# Minibinder design against ribosomal protein mL53

The target is the large ribosomal subunit protein mL53 from Digenea.

Target sequence: MSFQKSWRLPRSIKYFRSPLAVDDSRISKAILKQLNFKPVIKMSFRFNPLLQKTESIRQFCSIISDPKWRTSNTNLIIKINVLSDNSPPEIEVSYDNGRILILKTENLSLRETIEIIITHTGTIMAE

Starting binder: GEGGGEGYSARELLYFLAQLIFNGDFEMDEKTAKALFEKILSDPNLSPEEREFARFLLREYRRMVRRRRQQ

Here is the predicted structure of the unmutated complex.
Amino acid sequence: MSFQKSWRLPRSIKYFRSPLAVDDSRISKAILKQLNFKPVIKMSFRFNPLLQKTESIRQFCSIISDPKWRTSNTNLIIKINVLSDNSPPEIEVSYDNGRILILKTENLSLRETIEIIITHTGTIMAE
Amino acid sequence: GEGGGEGYSARELLYFLAQLIFNGDFEMDEKTAKALFEKILSDPNLSPEEREFARFLLREYRRMVRRRRQQ
Repeated sequence: MSFQKSWRLPRSIKYFRSPLAVDDSRISKAILKQLNFKPVIKMSFRFNPLLQKTESIRQFCSIISDPKWRTSNTNLIIKINVLSDNSPPEIEVSYDNGRILILKTENLSLRETIEIIITHTGTIMAE
Repeated sequence: GEGGGEGYSARELLYFLAQLIFNGDFEMDEKTAKALFEKILSDPNLSPEEREFARFLLREYRRMVRRRRQQ
């Protein structure tokens, strides 16, 4: 049996200063609405959440895990590899034209990470 | 809010793990899982409700691992 029962996160989790993008990084819904995954086949996230400089990739994982931000492509493949070594955090975006965007998020904010993806995806779509 | 902790508080890690386990599309080896759950469960600042939720997530993670091994 898959975990299909209704249950909710404890209220105390909702009270801590959320690493979720919409509150902490000043990411607005307007920026998140610009994310369009239509030309994207796959997004791969690789990081060790116990290391420093992984907050932005962790926060983006939390956003993209919510299907409401992926309605532009319900077939999008998301792969999250939680590492145990010292490898730096990395996002790989694979597009349907064969191009691959690799983001090394170590020194990127969440906003910068999202903006790079928006810009590059827009370039792909304009072709 | 947590006493002397890093920006990687037990609550932040618990929230992250919950999102992974609810959505299901992740890879995480046993060493990493052990480290994350131990860090969370050892935090004295978790409420009893948060601690029980963390134990629940650990059980669900172990069930997922067992199912994957049987595939």

All structures and binding changes here are computational predictions, not measurements.

## Helix 1 and its neighbours

The first mutant is Y15F/F56L. Binder Y15 lies against target L9, I13, F16 and S62, and binder F56 against target F3 and W7. Compared with the starting design, the initial reference, the modelled interface is essentially unchanged. F15 keeps only I13 and L56 only W7, so the lost contacts seem dispensable.

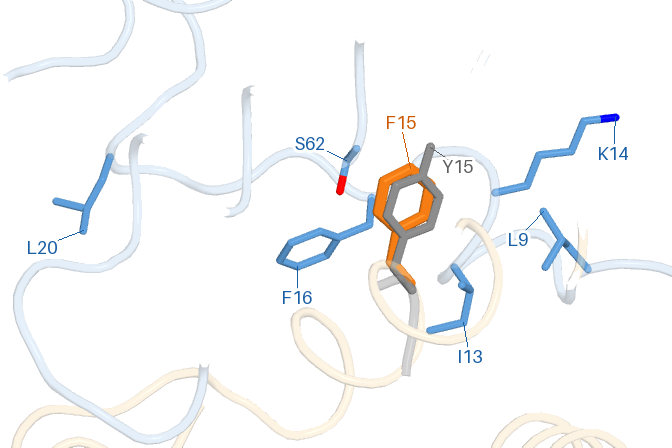
Y15F near target L9, I13, F16 and S62, with the old side chain gray, the new one orange and target residues blue. Throughout, dashed lines are the polar contacts of just the one model drawn; the discussion ignores those that don't recur across predictions.

Y15W/N23T enlarges the same ring and replaces an asparagine that hydrogen-bonds to the target's S65 backbone. The pair is predicted to be harmless, and the reference stays. W15 reaches target F16, P19 and L20 and bonds to S18, perhaps offsetting the bond that T23 gives up.

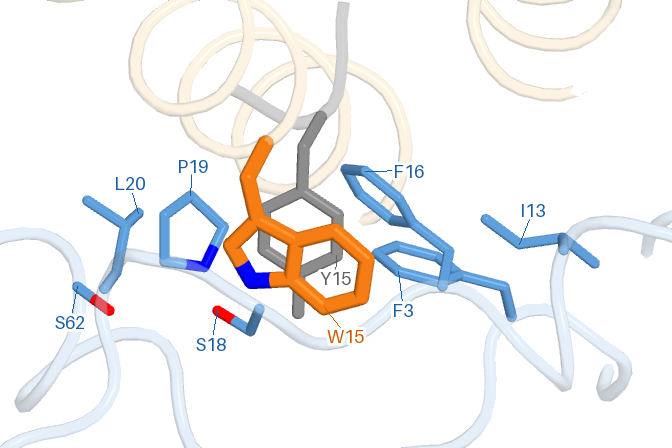
Y15W among target I13, F16, S18, P19 and L20.

In Q19R/K39R, the glutamine only grazes target S62 and the lysine rests on target L50. The predicted effect is neutral. R19 remains at the fringe and R39 keeps L50, with neither arginine finding a salt bridge.

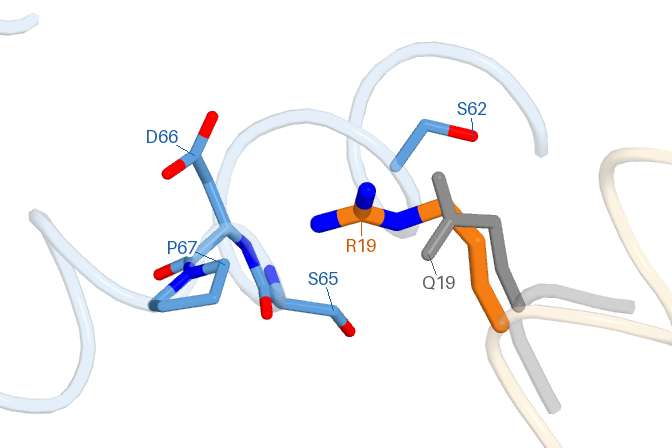
Q19R beside target S62, S65, D66 and P67.

G5Y/L14V changes a loop glycine with no lasting target contact and a leucine touching target I13. The modelled interface improves, and this mutant becomes the reference. V14 retains I13, Y5 has no stable partner in this model, and binder Q19 settles against target S62. These contacts do little to explain the gain.

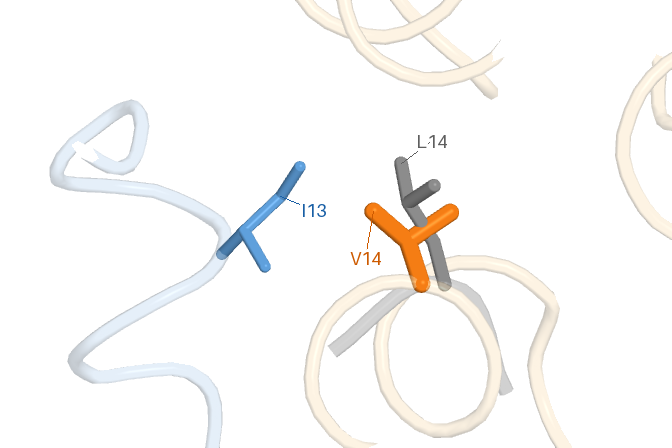
L14V next to target I13.

Next comes E12P/N23M. Binder E12 touches target F16, bonds to S18 and pairs with R58, but also sits near the like-charged E55; N23 bonds to the S65 backbone. The modelled interaction gets stronger, so both swaps enter the reference. P12 keeps F16, M23 lies against S65, and binder Y15, A18 and Q19 gain target F3. Relief of charge repulsion or added nonpolar contact could be responsible.

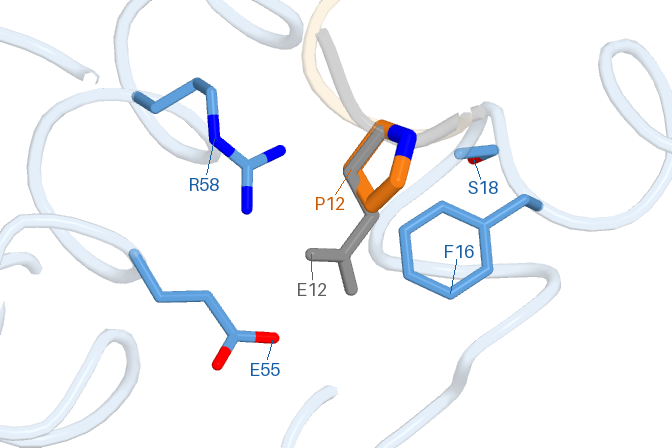
E12P with target F16, S18, E55 and R58.

## Around the target's N-terminal segment

F22Y/L57F alters two binder residues touching target W7, with F22 also meeting F3 and S6. The modelled interface deteriorates sharply. The binder repositions, leaving Y22 brushing target R17 and S65 and F57 out of contact. The added bulk may fit poorly around W7, though either swap could be the cause.

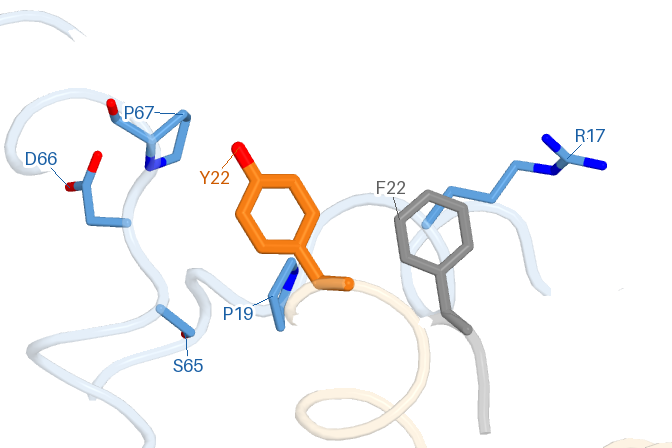
F22Y near target R17 and S65, with the old binder overlaid on the new pose.

A18G/E38D removes a methyl group that touches target F3 and W7 and shortens a glutamate away from the interface. The predicted effect is negative. G18 contacts nothing, and binder Y15, Q19 and F22 all lose F3. Glycine probably costs both packing and helix stability here.

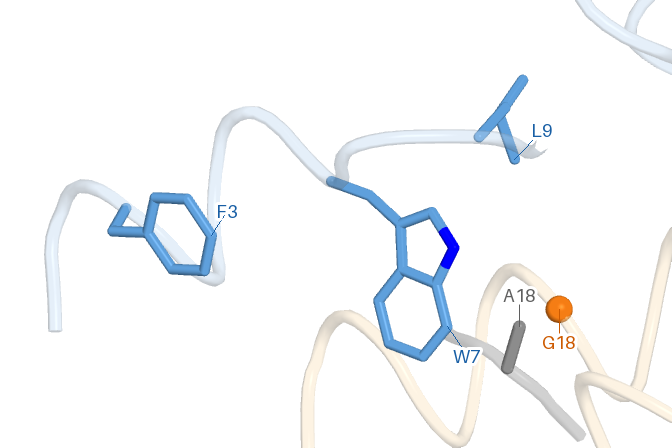
A18G with target F3, W7 and L9.

Y15F returns in Y15F/F53A. Binder Y15 now meets target F3, L9, I13 and R17, while F53 covers L9 and P10. This combination is predicted to be harmful. The binder moves, bringing F15 to target F16 and R17 and A53 to S12 and I13. Since Y15F was tolerated earlier, losing the ring at 53 is the likelier cause.

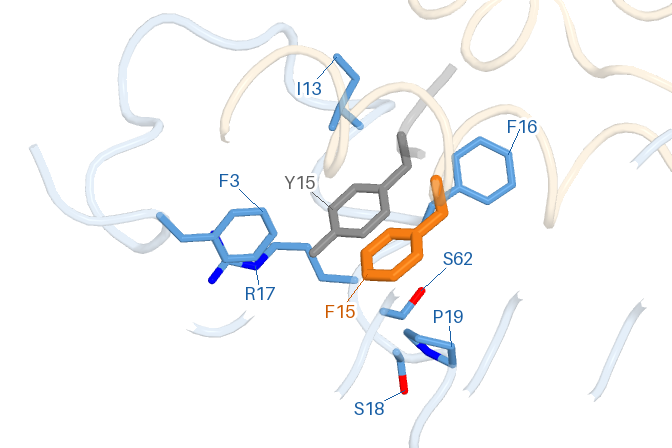
Y15F among target F3, I13, F16 and R17.

## Across the binding face

R11H/E27K/M28F/E50K spans two regions. Binder R11 touches target S12 and I13, and E50 touches P10 and I13 while bonding to S12. E27 pairs its backbone with target I80 and V82, and M28 leans on V82. The predicted effect is strongly negative. The model cannot place the binder reliably, so no individual swap can be blamed.

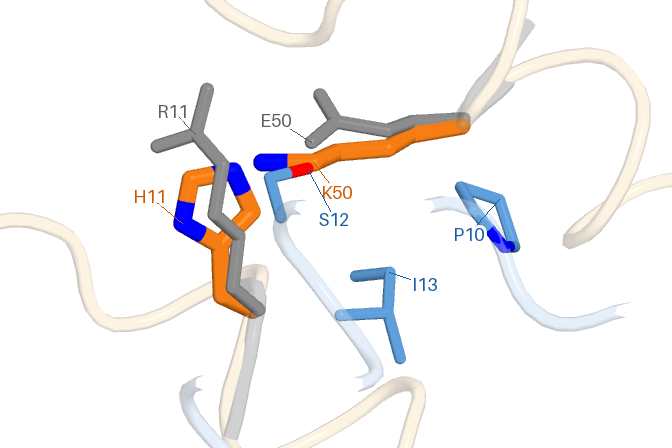
E50K and R11H near target P10, S12 and I13, with the mutant overlaid on the earlier pose.

R11S/F16L/L36H/L57F replaces R11 again, along with binder F16 (against target F47 and R58), L36 (against P49 and L50) and L57 (against W7). The modelled interaction gets much weaker, and no trustworthy binding arrangement emerges. Disturbing several nonpolar contacts at once is a plausible reason.

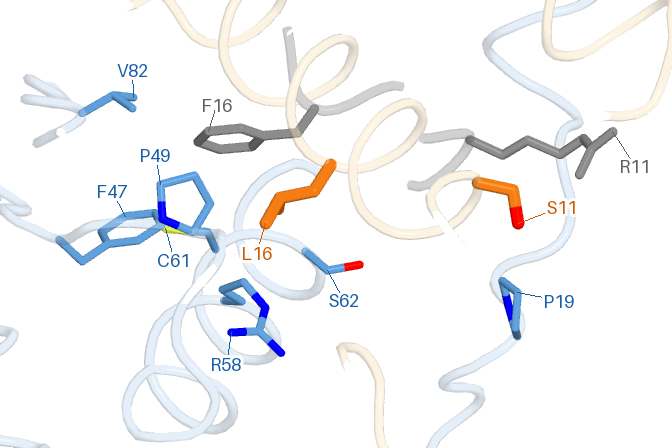
F16L and R11S, with target residues including F47, R58 and C61.

L20Q/F56L changes the binder's contacts with target I80 and W7, respectively. The modelled interface is about as good as before, and the reference stands. The binder adopts a different position, where Q20 bonds to target S65 and L56 has no partner. The new polar contact may compensate for lost packing.

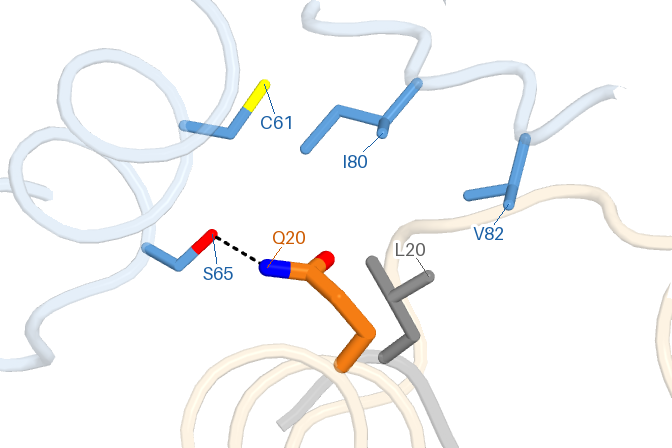
L20Q with target C61, S65, I80 and V82.

In Y15G/F22K/A35R/L36I, the two rings share target F3, with Y15 also meeting L9, I13 and R17, and F22 meeting S6 and W7. A35 skims target L50, and L36 touches P49 and L50. The set is predicted to be helpful and becomes the reference. R35 bonds to the target's S84 backbone, I36 preserves its contacts and K22 keeps W7, while G15 makes only glancing contact and binder A18 and Q19 lose F3. The new bond may contribute, but no swap is isolated.

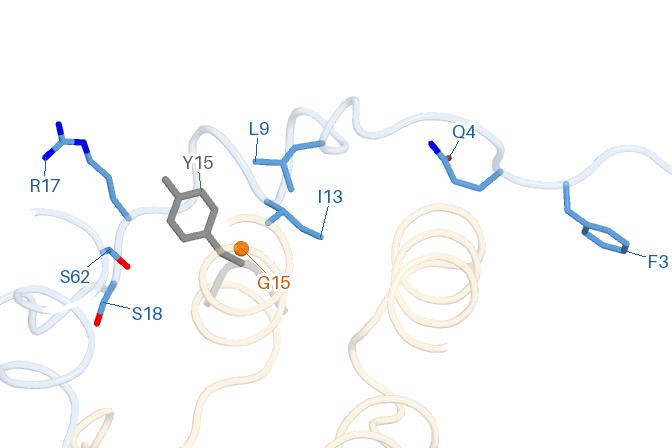
Y15G near target F3, L9, I13 and R17.

F16Y/M23E/E52Y/F53E follows. Binder F16 sits against target F47, R58 and C61, M23 against S65 and P67, and F53 against W7, L9 and P10; E52 has no regular partner. The modelled interface deteriorates greatly. In the displaced complex Y16 keeps its neighbours, but E23 hardly reaches S65 and neither Y52 nor E53 engages. Charged side chains probably suit those largely nonpolar patches poorly.

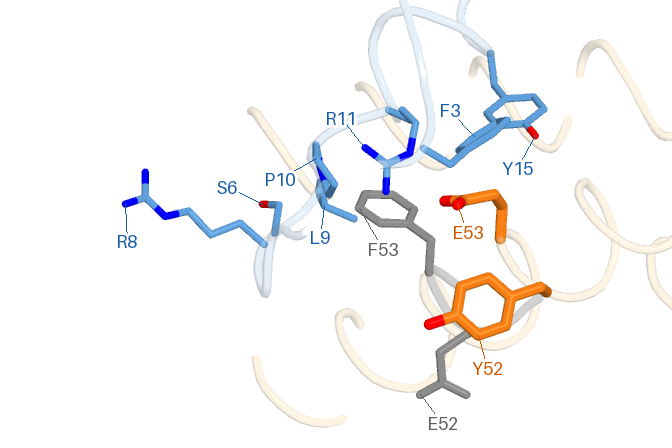
F53E and E52Y near target residues including L9 and P10.

## The target's strand edge and flanking loops

E27N/T32A concerns the strand edge, where binder E27 makes backbone bonds with target I80 and V82 and touches N81. Binder T32 contacts V82, L83 and S84, bonding to the last. The modelled interaction holds level. N27 preserves the backbone pairing and adds a bond to N81, while A32 just touches S84. The pairing seems to matter more than these side chains.

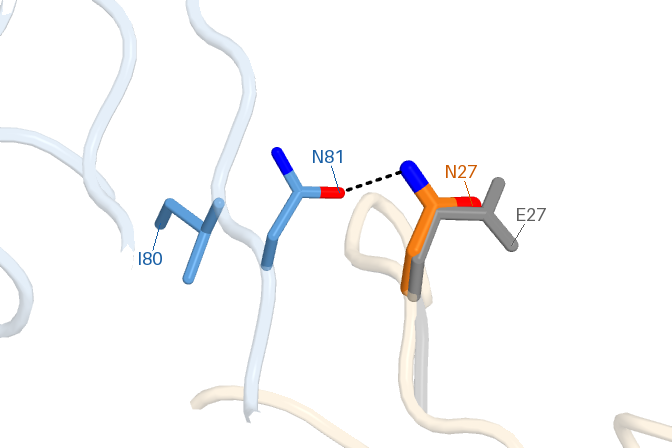
E27N beside target I80 and N81.

R11M/E52V replaces an arginine now lying on target I13 and F16, plus the noncontacting E52. It is predicted to be very harmful. M11 keeps only F16, V52 touches nothing, and the binder slips so that its V14 and E50 lose I13. Arginine may help position helix 1, although an indirect effect of losing E52 remains possible.

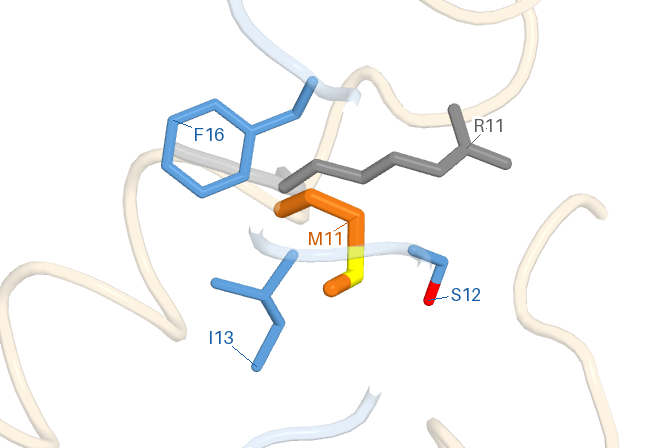
R11M with target S12, I13 and F16.

L13R/I36T/E49D/F53N makes both ends of the interface more polar. Binder L13 touches target P49, I36 touches P49 and L50, E49 touches P10, and F53 covers W7, L9 and P10. The modelled interaction weakens. With the binder reoriented, R13 bonds to the backbone of target P49, L50 and L51 but approaches the positive R58. T36 keeps only L50, D49 loses contact and N53 moves to I13. The new bonds apparently cannot repay the lost packing.

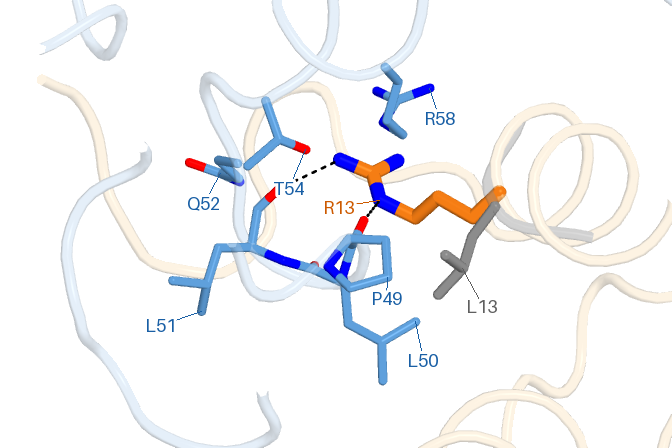
L13R near target P49, L50, L51 and R58, with the old binder overlaid on the new pose.

E6Q/E27K/T32S/E60L revisits the strand-edge residues E27 and T32, adding binder E6, which grazes target Q52, and E60, which touches W7. The predicted effect is negligible. K27 retains the backbone pairing, S32 still bonds to S84, Q6 stays peripheral and L60 keeps W7. Tolerance of a charge reversal suggests that position 27 works through its backbone.

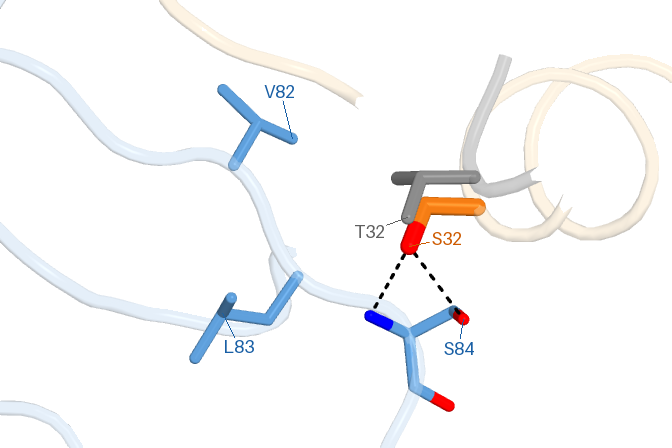
T32S with target V82, L83 and S84.

F16W/T32R/F53N/R59L enlarges binder F16, against target F47, R58 and C61, and T32, against V82, L83 and S84. It also removes the F53 ring from W7, L9 and P10 and changes the noncontacting R59. The modelled interface becomes far poorer. No dependable placement is found, possibly because crowding at 16 or 32 compounds the loss at 53.

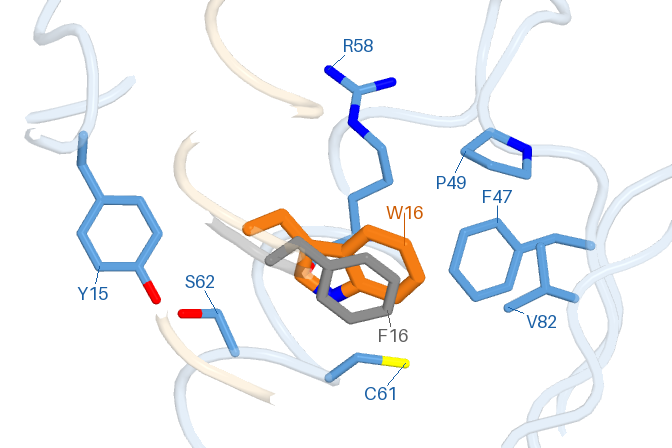
F16W among target F47, R58, C61 and V82.

E27N/L41I pairs the strand-edge swap with one at a binder leucine that does not engage the target. It is predicted to be harmless, without displacing the reference. N27 again keeps the backbone pairing and bonds to target N81, while I41 stays out of contact. The extra bond seems to add little.

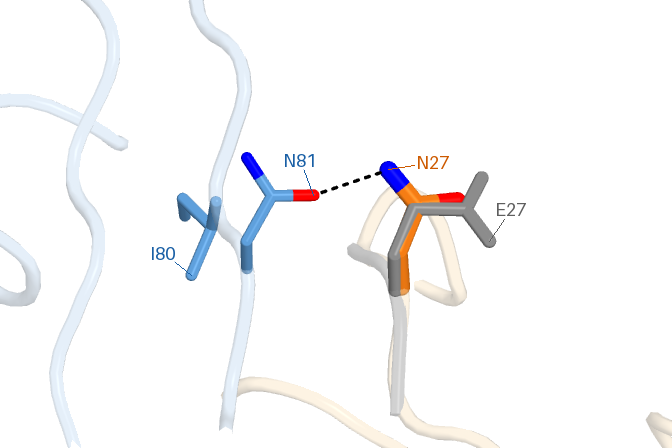
E27N with target I80 and N81.

## What the target asks of a binder

The best design carries G5Y/E12P/L14V/Y15G/F22K/N23M/A35R/L36I. Its modelled interface is confidently placed and much improved over the start.

Final binder: GEGGYEGYSARPLVGFLAQLIKMGDFEMDEKTAKRIFEKILSDPNLSPEEREFARFLLREYRRMVRRRRQQ

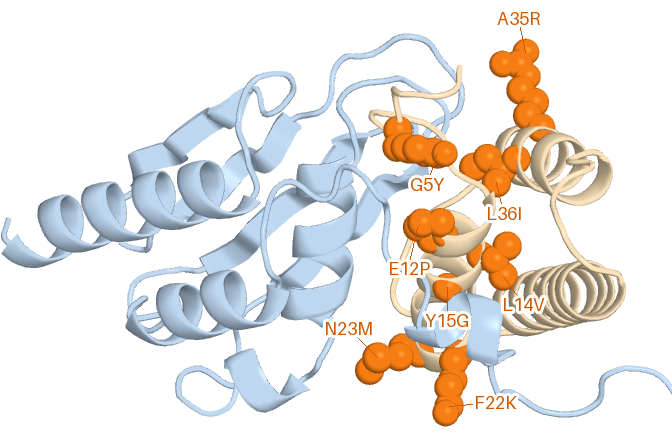
The final complex, with the target pale blue, the binder pale orange and side chains differing from the start as orange spheres.

The predictions favor phenylalanine at binder 16, against target F47, R58 and C61, and at binder 53, over W7, L9 and P10. They also favor arginine at 11, along target I13 and F16. Every mutant replacing any of these fares worse, although each includes other swaps.

Around these positions, the favored design uses aliphatic residues at 13 and 36 for the target's P49–L50 loop, leucine at 57 for W7, proline at 12 for F16 and methionine at 23 for S65 and P67. At the strand edge, the predictions favor keeping the backbone of binder 27 paired with target I80 and V82, with a small residue at 32 and arginine at 35 reaching S84. The side chain at 27 can vary, and position 15 needs no ring.

They argue against polar replacements at 36 and 53, and less firmly against glycine at 18, phenylalanine at 57 or replacing E52. An added hydrogen bond alone is no assurance of stronger predicted binding.